Client: The target is the DNA-binding transcriptional regulator YdaS (Cro superfamily) from Sphingomonadaceae: MNQKSPMVVTAPRIAEALGSQSALARLCGVSQQSVSKWVLRNKELPAEHVLAVEHATGISRHDLRPDIYPREASAAAGDDRIEGVRP

The starting nanobody, numbered sequentially, is: QVQLVESGGGVVQPGRSLRLSCAASGSISSFDSVGWYRQAPGKQRELVASISSLLGSTNYADSVKGRFTISRDNSKNTMYLQMNSLKPEDTAVYYCYAFRLPSADLPGGRYKTYWGQGTQVTVSS

Predicted starting complex, target first:
């Protein structure tokens, strides 16, 4: 079942998109043990890896970390609360 | 080593279509992911569409779903972005990209992302 229950795409789905936990570990430059813990705990991707994972999988930064990369509302005419995306 | 060259940009009226092409100097089928980003003035470069070779899947930004279609022709080492029902908000420089995962064979290998130089798309009445 590949259905996303929450709006956030977490480590198990990212590893599946890359074909293995080992591929995610290599991409992020971390140990496979770190990735295994991310998967077991259903963790969001750490912020420093978001853009690389987006390049690799096509999963949007806005689905990986919406807290850091909120969606810009194109229909938000007159709404200026979004000042930019923090690093 | 790998060169990506975009073409097909231009100025069009809202509601019209454009097709972008991205020709690769090497084999496009050798990449783990290929696709398109765009960057509008004053904004960060954003993913538009991609093809993942790993799972054979495509992804689209929500803002283009149903209007844009990504495809590739491996025999021509070219990928395409068909852009229908264009809106002024689609105005941007469009970049193709190609991505390769770190090799499992080389300890300490790093991913690589290759970018084209970009093609301007302007949607204006």
């Amino acid at each position: 079942m590949n259905q996303k229950s929450p709006m956030v795409v977490t480590a198990p789905r990212i590893a599946e998109a890359l074909g293995s936990q080992s591929a995610l570990a290599r991409l992020c430059g971390v140990s496979q043990q770190s990735v295994s813990k991310w998967v077991l705990r259903n963790k969001e991707l750490p912020a420093e890896h978001v853009l690389a994972v987006e390049h690799a999988t096509g999963i949007s930064r806005h689905d990986l970390r919406p807290d850091i990369y909120p969606r810009e509302a194109s229909a938000a005419a007159g709404d200026d609360r979004i000042e930019g995306v923090r690093p | 080593q790998v060169q990506l060259v975009e073409s097909g940009g231009g100025v069009v009226q809202p509601g019209r279509s454009l097709r972008l092409s991205c020709a690769a100097s090497g084999s496009i089928s050798s990449f783990d992911s290929v696709g398109w980003y765009r960057q509008a003035p004053g904004k960060q470069r954003e993913l538009v569409a991609s093809i993942s070779s790993l799972l054979g899947s495509t992804n689209y930004a929500d803002s283009v779903k149903g209007r844009f279609t990504i495809s590739r022709d491996n025999s021509k080492n070219t990928m395409y972005l068909q852009m229908n029902s264009l809106k002024p908000e689609d105005t941007a420089v469009y970049y193709c990209y190609a991505f390769r995962l770190p090799s499992a064979d080389l300890p300490g290998g790093r991913y690589k992302t290759y970018w084209g130089q970009g093609t301007q798309v302007t949607v204006s009445s």

Consultant: All structures and outcomes here are computed predictions, not experimental measurements.

Client: What happens with Ser33→Arg and Thr113→Pro in the binder?

Consultant: Ser33, in CDR1, hydrogen-bonds to the backbone of target His55 and touches Ala56; Thr113, in CDR3, also hydrogen-bonds to His55. The variant ranks far lower than the start, with no reliable pose. Arginine may crowd the helix, or proline may distort the binder's backbone.

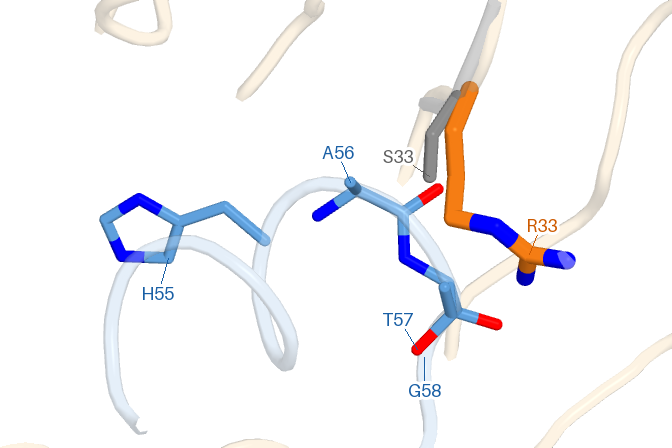
Ser33→Arg is overlaid on the earlier pose near target His55 and Ala56, with the old side chain gray, the new orange and the target blue. Only one of the repeated predictions is pictured each time, with dashes for its possible hydrogen bonds; a bond that most other predictions lack is treated as absent in the text.

Client: And Tyr97→Leu, Leu101→Met and Ser103→Thr, all in CDR3?

Consultant: Tyr97 lies against target His55 and hydrogen-bonds to its backbone, Leu101 touches Leu27, and Ser103 grazes Arg26. Together they rank far lower, without a credible complex. Losing tyrosine's hydroxyl and ring is one possible cause.

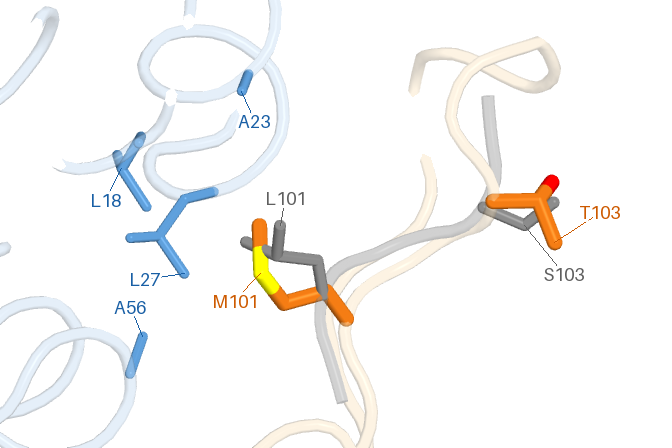
Leu101→Met and Ser103→Thr appear with target Ala23 and Leu27.

Client: What about Ser103→Thr alone?

Consultant: Serine only brushes target Arg26, and the ranking holds about level. Threonine brushes it too, so the previous drop probably came from the other swaps. The start remains the current lead.

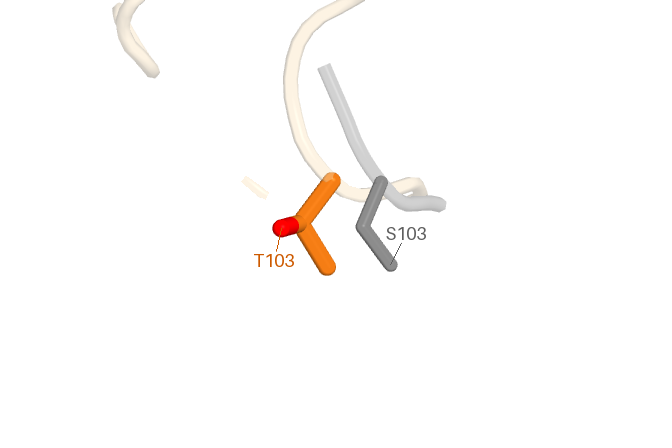
Ser103→Thr is shown with no target residue close enough to draw.

Client: How about Ser33→Leu, Ser50→Gly and Thr113→Arg?

Consultant: Ser33 and Thr113 both hydrogen-bond to target His55, while Ser50, in CDR2, skims Thr57 and Gly58. This variant ranks far lower and cannot be placed confidently. Two larger side chains may overcrowd His55.

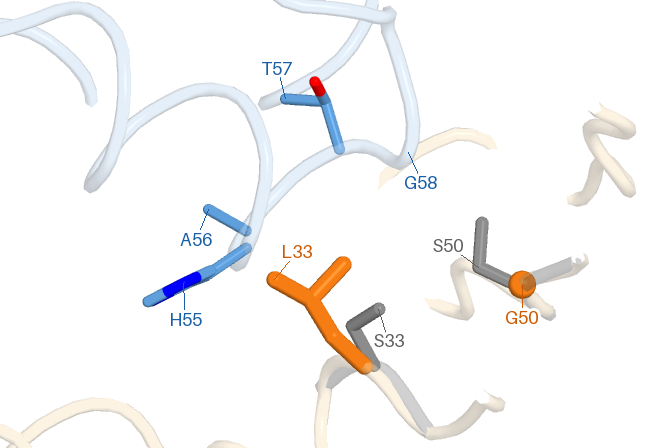
Ser33→Leu and Ser50→Gly are overlaid on the earlier pose beside target His55 through Gly58.

Client: Suppose we take Leu55→Trp, Phe99→Trp and Ser103→Ile?

Consultant: Leu55, in CDR2, touches target Ala17; Phe99, in CDR3, spans Leu27, His55 and Ala56; Ser103 grazes Arg26. The set ranks far lower, leaving the pose uncertain. Tryptophan might not fit where Phe99 sits between helices, but that swap isn't isolated.

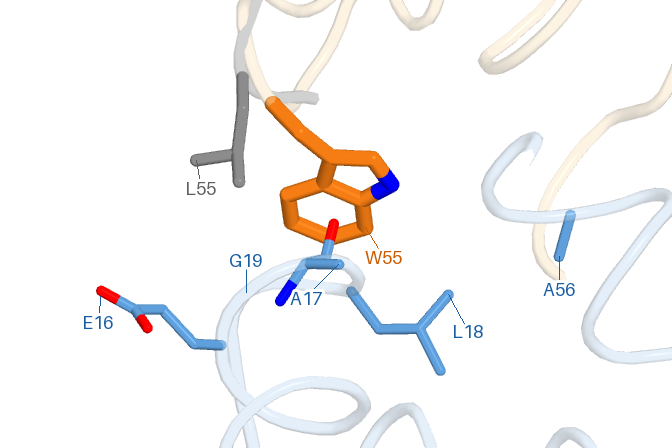
Leu55→Trp is overlaid on the earlier pose near target Glu16, Ala17 and Leu18.

Client: What of Ser33→Tyr, Leu55→Arg and Tyr111→Leu?

Consultant: Ser33 meets target His55 and Ala56, Leu55 meets Ala17, and Tyr111, in CDR3, covers Leu27 and Ala52. No dependable pose emerges, and it ranks far lower. Bulk at binder position 33 is again a suspect, as is losing the ring at 111.

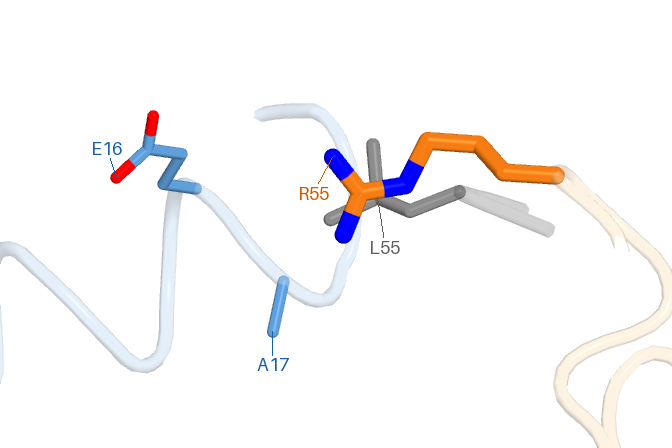
Leu55→Arg is overlaid on the earlier pose by target Glu16 and Ala17.

Client: And Asn59→Ile, Tyr111→Phe and Thr113→Val?

Consultant: Asn59, in CDR2, hydrogen-bonds to the backbone of target Thr57, Tyr111 covers Leu27 and Ala52, and Thr113 hydrogen-bonds to His55. The result ranks far lower. The new residues touch Gly58, Ala52 and His55 respectively, but both hydrogen bonds and Tyr111's Leu27 contact vanish. The pose shifts, separating binder Ser33 from Ala56 and Leu54 from Leu18, and breaking Lys43's salt bridge to target Glu72. The lost polar groups may have helped position the binder.

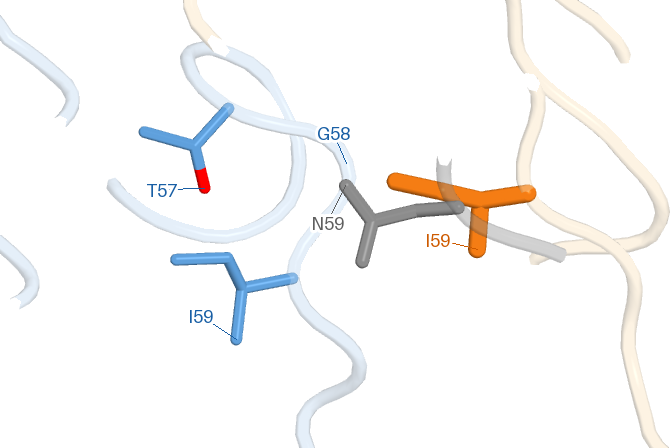
Asn59→Ile appears beside target Thr57 and Gly58.

Client: What does Ser33→His do by itself?

Consultant: Serine sits against target Ala56 and the His55 backbone. This single swap ranks far lower, with no trustworthy pose. Space there is probably tight, which fits the arginine, leucine and tyrosine variants too.

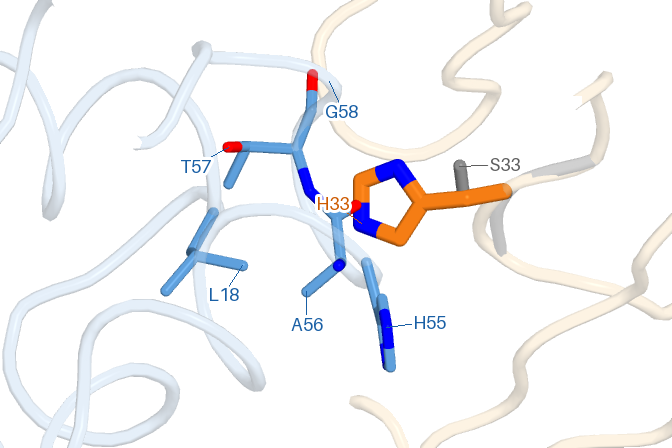
Ser33→His is overlaid on the earlier pose near target His55 and Ala56.

Client: How do Leu54→Phe, Tyr97→His and Tyr111→Leu fare?

Consultant: Leu54, in CDR2, touches target Leu18, Tyr97 holds His55, and Tyr111 covers Leu27 and Ala52. They rank far lower, and the placement is unresolved. Three contacts change at once, so the cause is unclear.

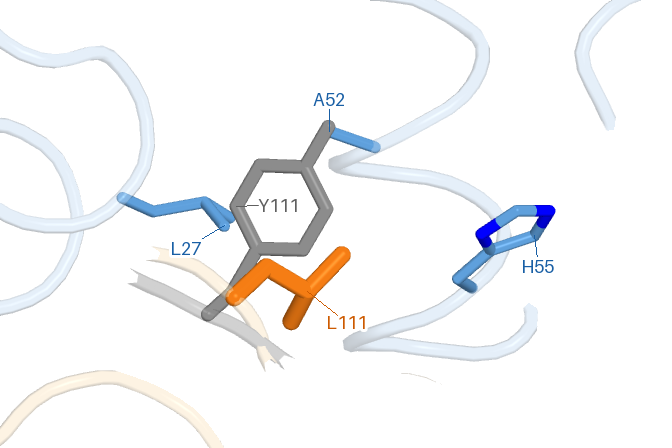
Tyr111→Leu is overlaid on the earlier pose with target Leu27, Ala52 and His55.

Client: And Tyr97→Trp, Ser103→Asp and Tyr111→Leu?

Consultant: The tyrosines contact target His55, Leu27 and Ala52, while Ser103 skims Arg26. This ranks far lower, again lacking a convincing pose. The original rings may fit this helical surface best, though neither is changed alone.

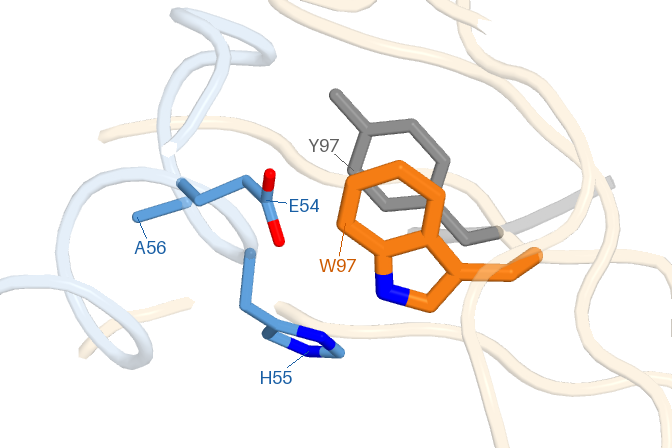
Tyr97→Trp appears with target Glu54, His55 and Ala56.

Client: What about Ser103→Asp with Thr113→Leu?

Consultant: Ser103 grazes target Arg26, and Thr113 both touches and hydrogen-bonds to His55. The pair ranks higher and becomes the current lead. Asp103 makes no lasting contact, while Leu113 rests on His55 without the hydrogen bond, which is evidently dispensable here. Leucine may cover the ring better, but the credit can't be divided.

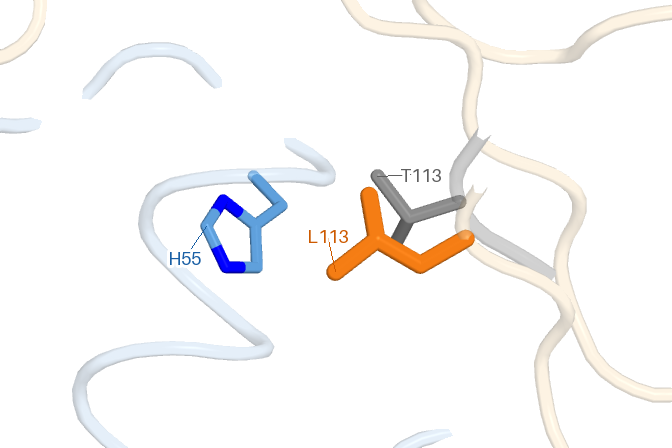
Thr113→Leu is shown against target His55.

Client: On that lead, what does Ala104→Glu do?

Consultant: Ala104, in CDR3, lies against target Arg26. The variant ranks about the same and isn't kept. Glutamate retains the contact and adds a salt bridge, whose benefit may be offset by the cost of pulling charged groups from water.

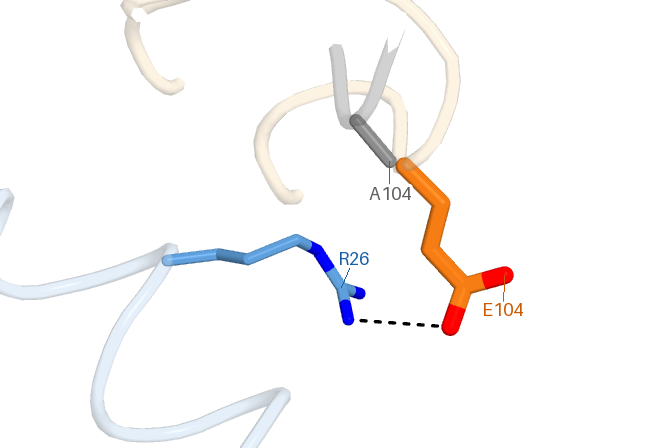
Ala104→Glu is shown with target Arg26.

Client: How about Phe99→Leu and Leu101→His?

Consultant: Both original residues touch target Leu27, and Phe99 also reaches His55 and Ala56. The variant ranks far lower than the current lead, with no settled pose. A smaller side chain and a more polar one plausibly leave this hydrophobic patch poorly covered.

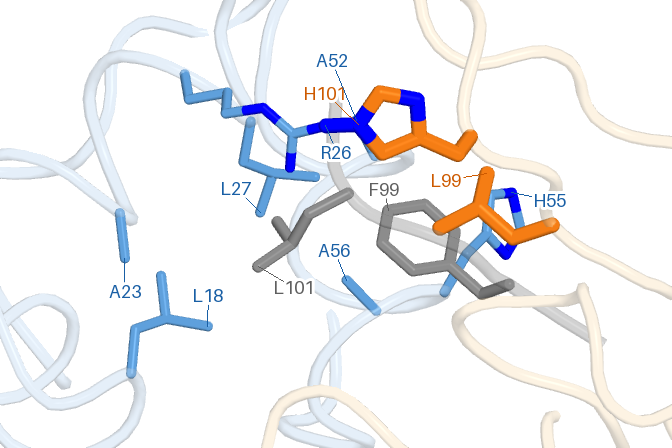
Phe99→Leu and Leu101→His appear near target Leu27, His55 and Ala56.

Client: And Leu55→Lys?

Consultant: Leucine touches target Ala17. Lysine ranks higher, giving a new current lead. It still touches Ala17, so contacts don't explain the gain. Its charge may suit nearby target Glu16, although no salt bridge appears, and the earlier arginine came with other swaps that cloud comparison.

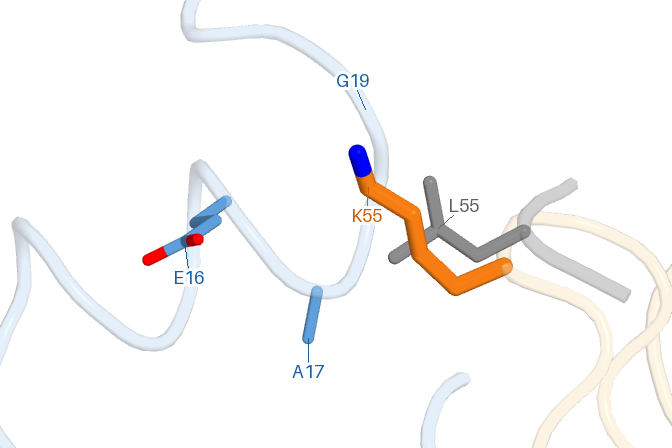
Leu55→Lys is shown with target Glu16, Ala17 and Gly19.

Client: What happens with Leu54→Val and Tyr97→Val?

Consultant: Leu54 reaches target Leu18, and Tyr97 grips His55. These rank far lower and yield no reliable complex. Valine may be too short at either site, and it cannot replace tyrosine's hydrogen bond.

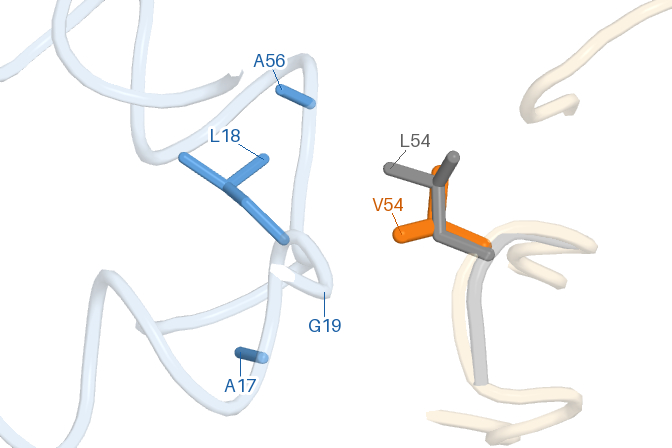
Leu54→Val is overlaid on the earlier pose near target Leu18 and Ala56.

Client: And Ser33→Ala, Gly56→Ser and Arg100→Lys?

Consultant: Ser33 hydrogen-bonds to the target His55 backbone and touches Ala56; binder Gly56 in CDR2 and Arg100 in CDR3 have no stable contacts. The trio ranks higher and is carried forward. Ala33 keeps only the Ala56 contact, and Ser56 and Lys100 make none consistently. Binder Ser52 now hydrogen-bonds to the Ala56 backbone and touches Thr57, while Leu54 also reaches Ala56. CDR2 seems to settle closer, though no single swap can be credited.

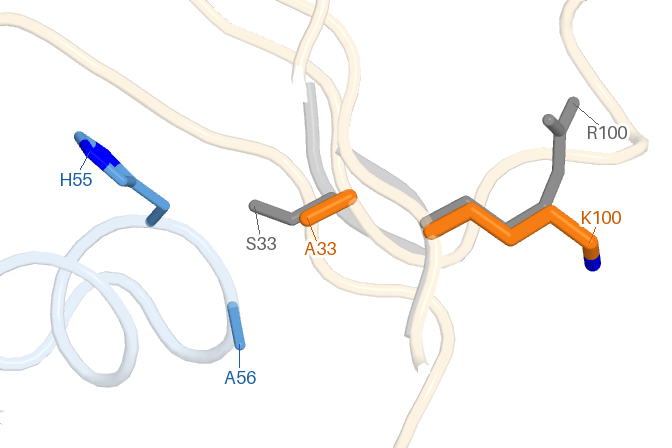
Ser33→Ala and Arg100→Lys appear with target His55 and Ala56.

Client: What does Leu101→Phe do?

Consultant: Leu101 rests on target Leu27. The swap ranks lower than the current lead. Phenylalanine touches Ala23 and Arg26 instead, and binder Leu54 loses Ala56. The ring apparently fits less well than leucine, so being hydrophobic isn't enough.

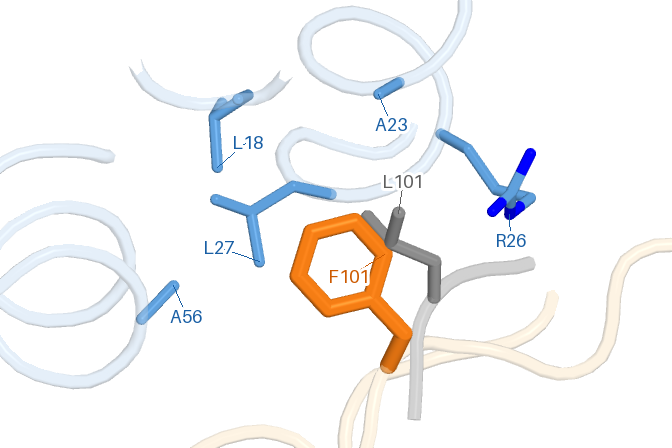
Leu101→Phe is shown with target Ala23, Arg26 and Leu27.

Client: And Ala33→Leu, Ser50→Leu and Leu54→Met?

Consultant: Ala33 touches target Ala56, Ser50 skims Gly58, and Leu54 contacts Leu18 and Ala56. The combination ranks far lower, with no dependable placement. Crowding at binder position 33 would match the earlier pattern, though the other swaps may contribute.

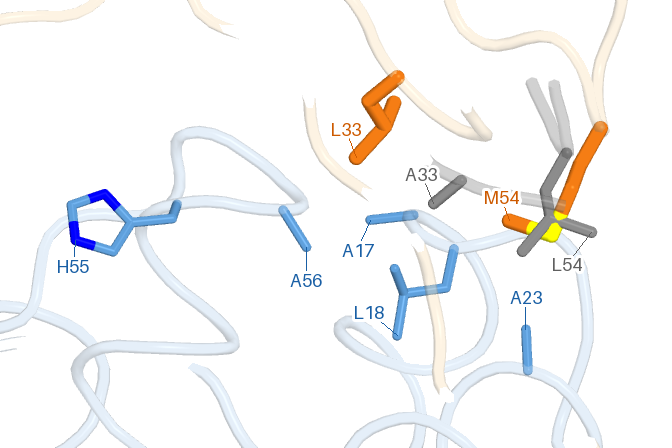
Leu54→Met and Ala33→Leu appear near target Leu18, His55 and Ala56.

Client: Which design is best overall?

Consultant: The one carrying Ser33→Ala, Leu55→Lys, Gly56→Ser, Arg100→Lys, Ser103→Asp and Thr113→Leu. It ranks far higher than the start, with a confidently predicted interface: QVQLVESGGGVVQPGRSLRLSCAASGSISSFDAVGWYRQAPGKQRELVASISSLKSSTNYADSVKGRFTISRDNSKNTMYLQMNSLKPEDTAVYYCYAFKLPDADLPGGRYKLYWGQGTQVTVSS

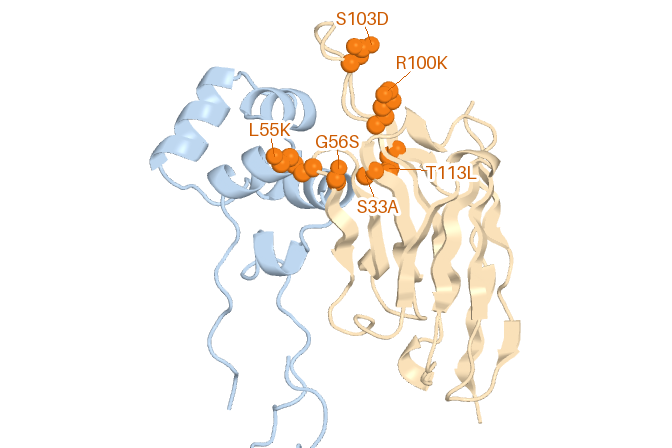
The final complex shows the target in pale blue, the binder in pale orange and the changed side chains as orange spheres.

Client: What does this target want from a binder?

Consultant: The predictions favor enclosing target His55 with aromatic and hydrophobic side chains: Tyr37, Tyr97, Phe99, Leu113 and Trp115, with both tyrosines adding hydrogen bonds. Phe99, Leu101, Pro102 and Tyr111 cover target Leu27, and Leu54 covers Leu18. Binder position 33 is best kept small, and lysine is preferred over leucine at 55.

Polar contacts support this core: binder Ser52 and Asn59 bond to the target backbone at Ala56 and Thr57, while framework Tyr37, Lys43 and Arg45 engage Glu54, Glu72 and Arg61 respectively.

The predictions disfavor bulk at binder position 33 and phenylalanine at 101, and an added salt bridge to target Arg26 brings no clear gain. Replacing Leu54, Tyr97, Phe99 or Tyr111 looks risky, although those swaps only appear in combinations.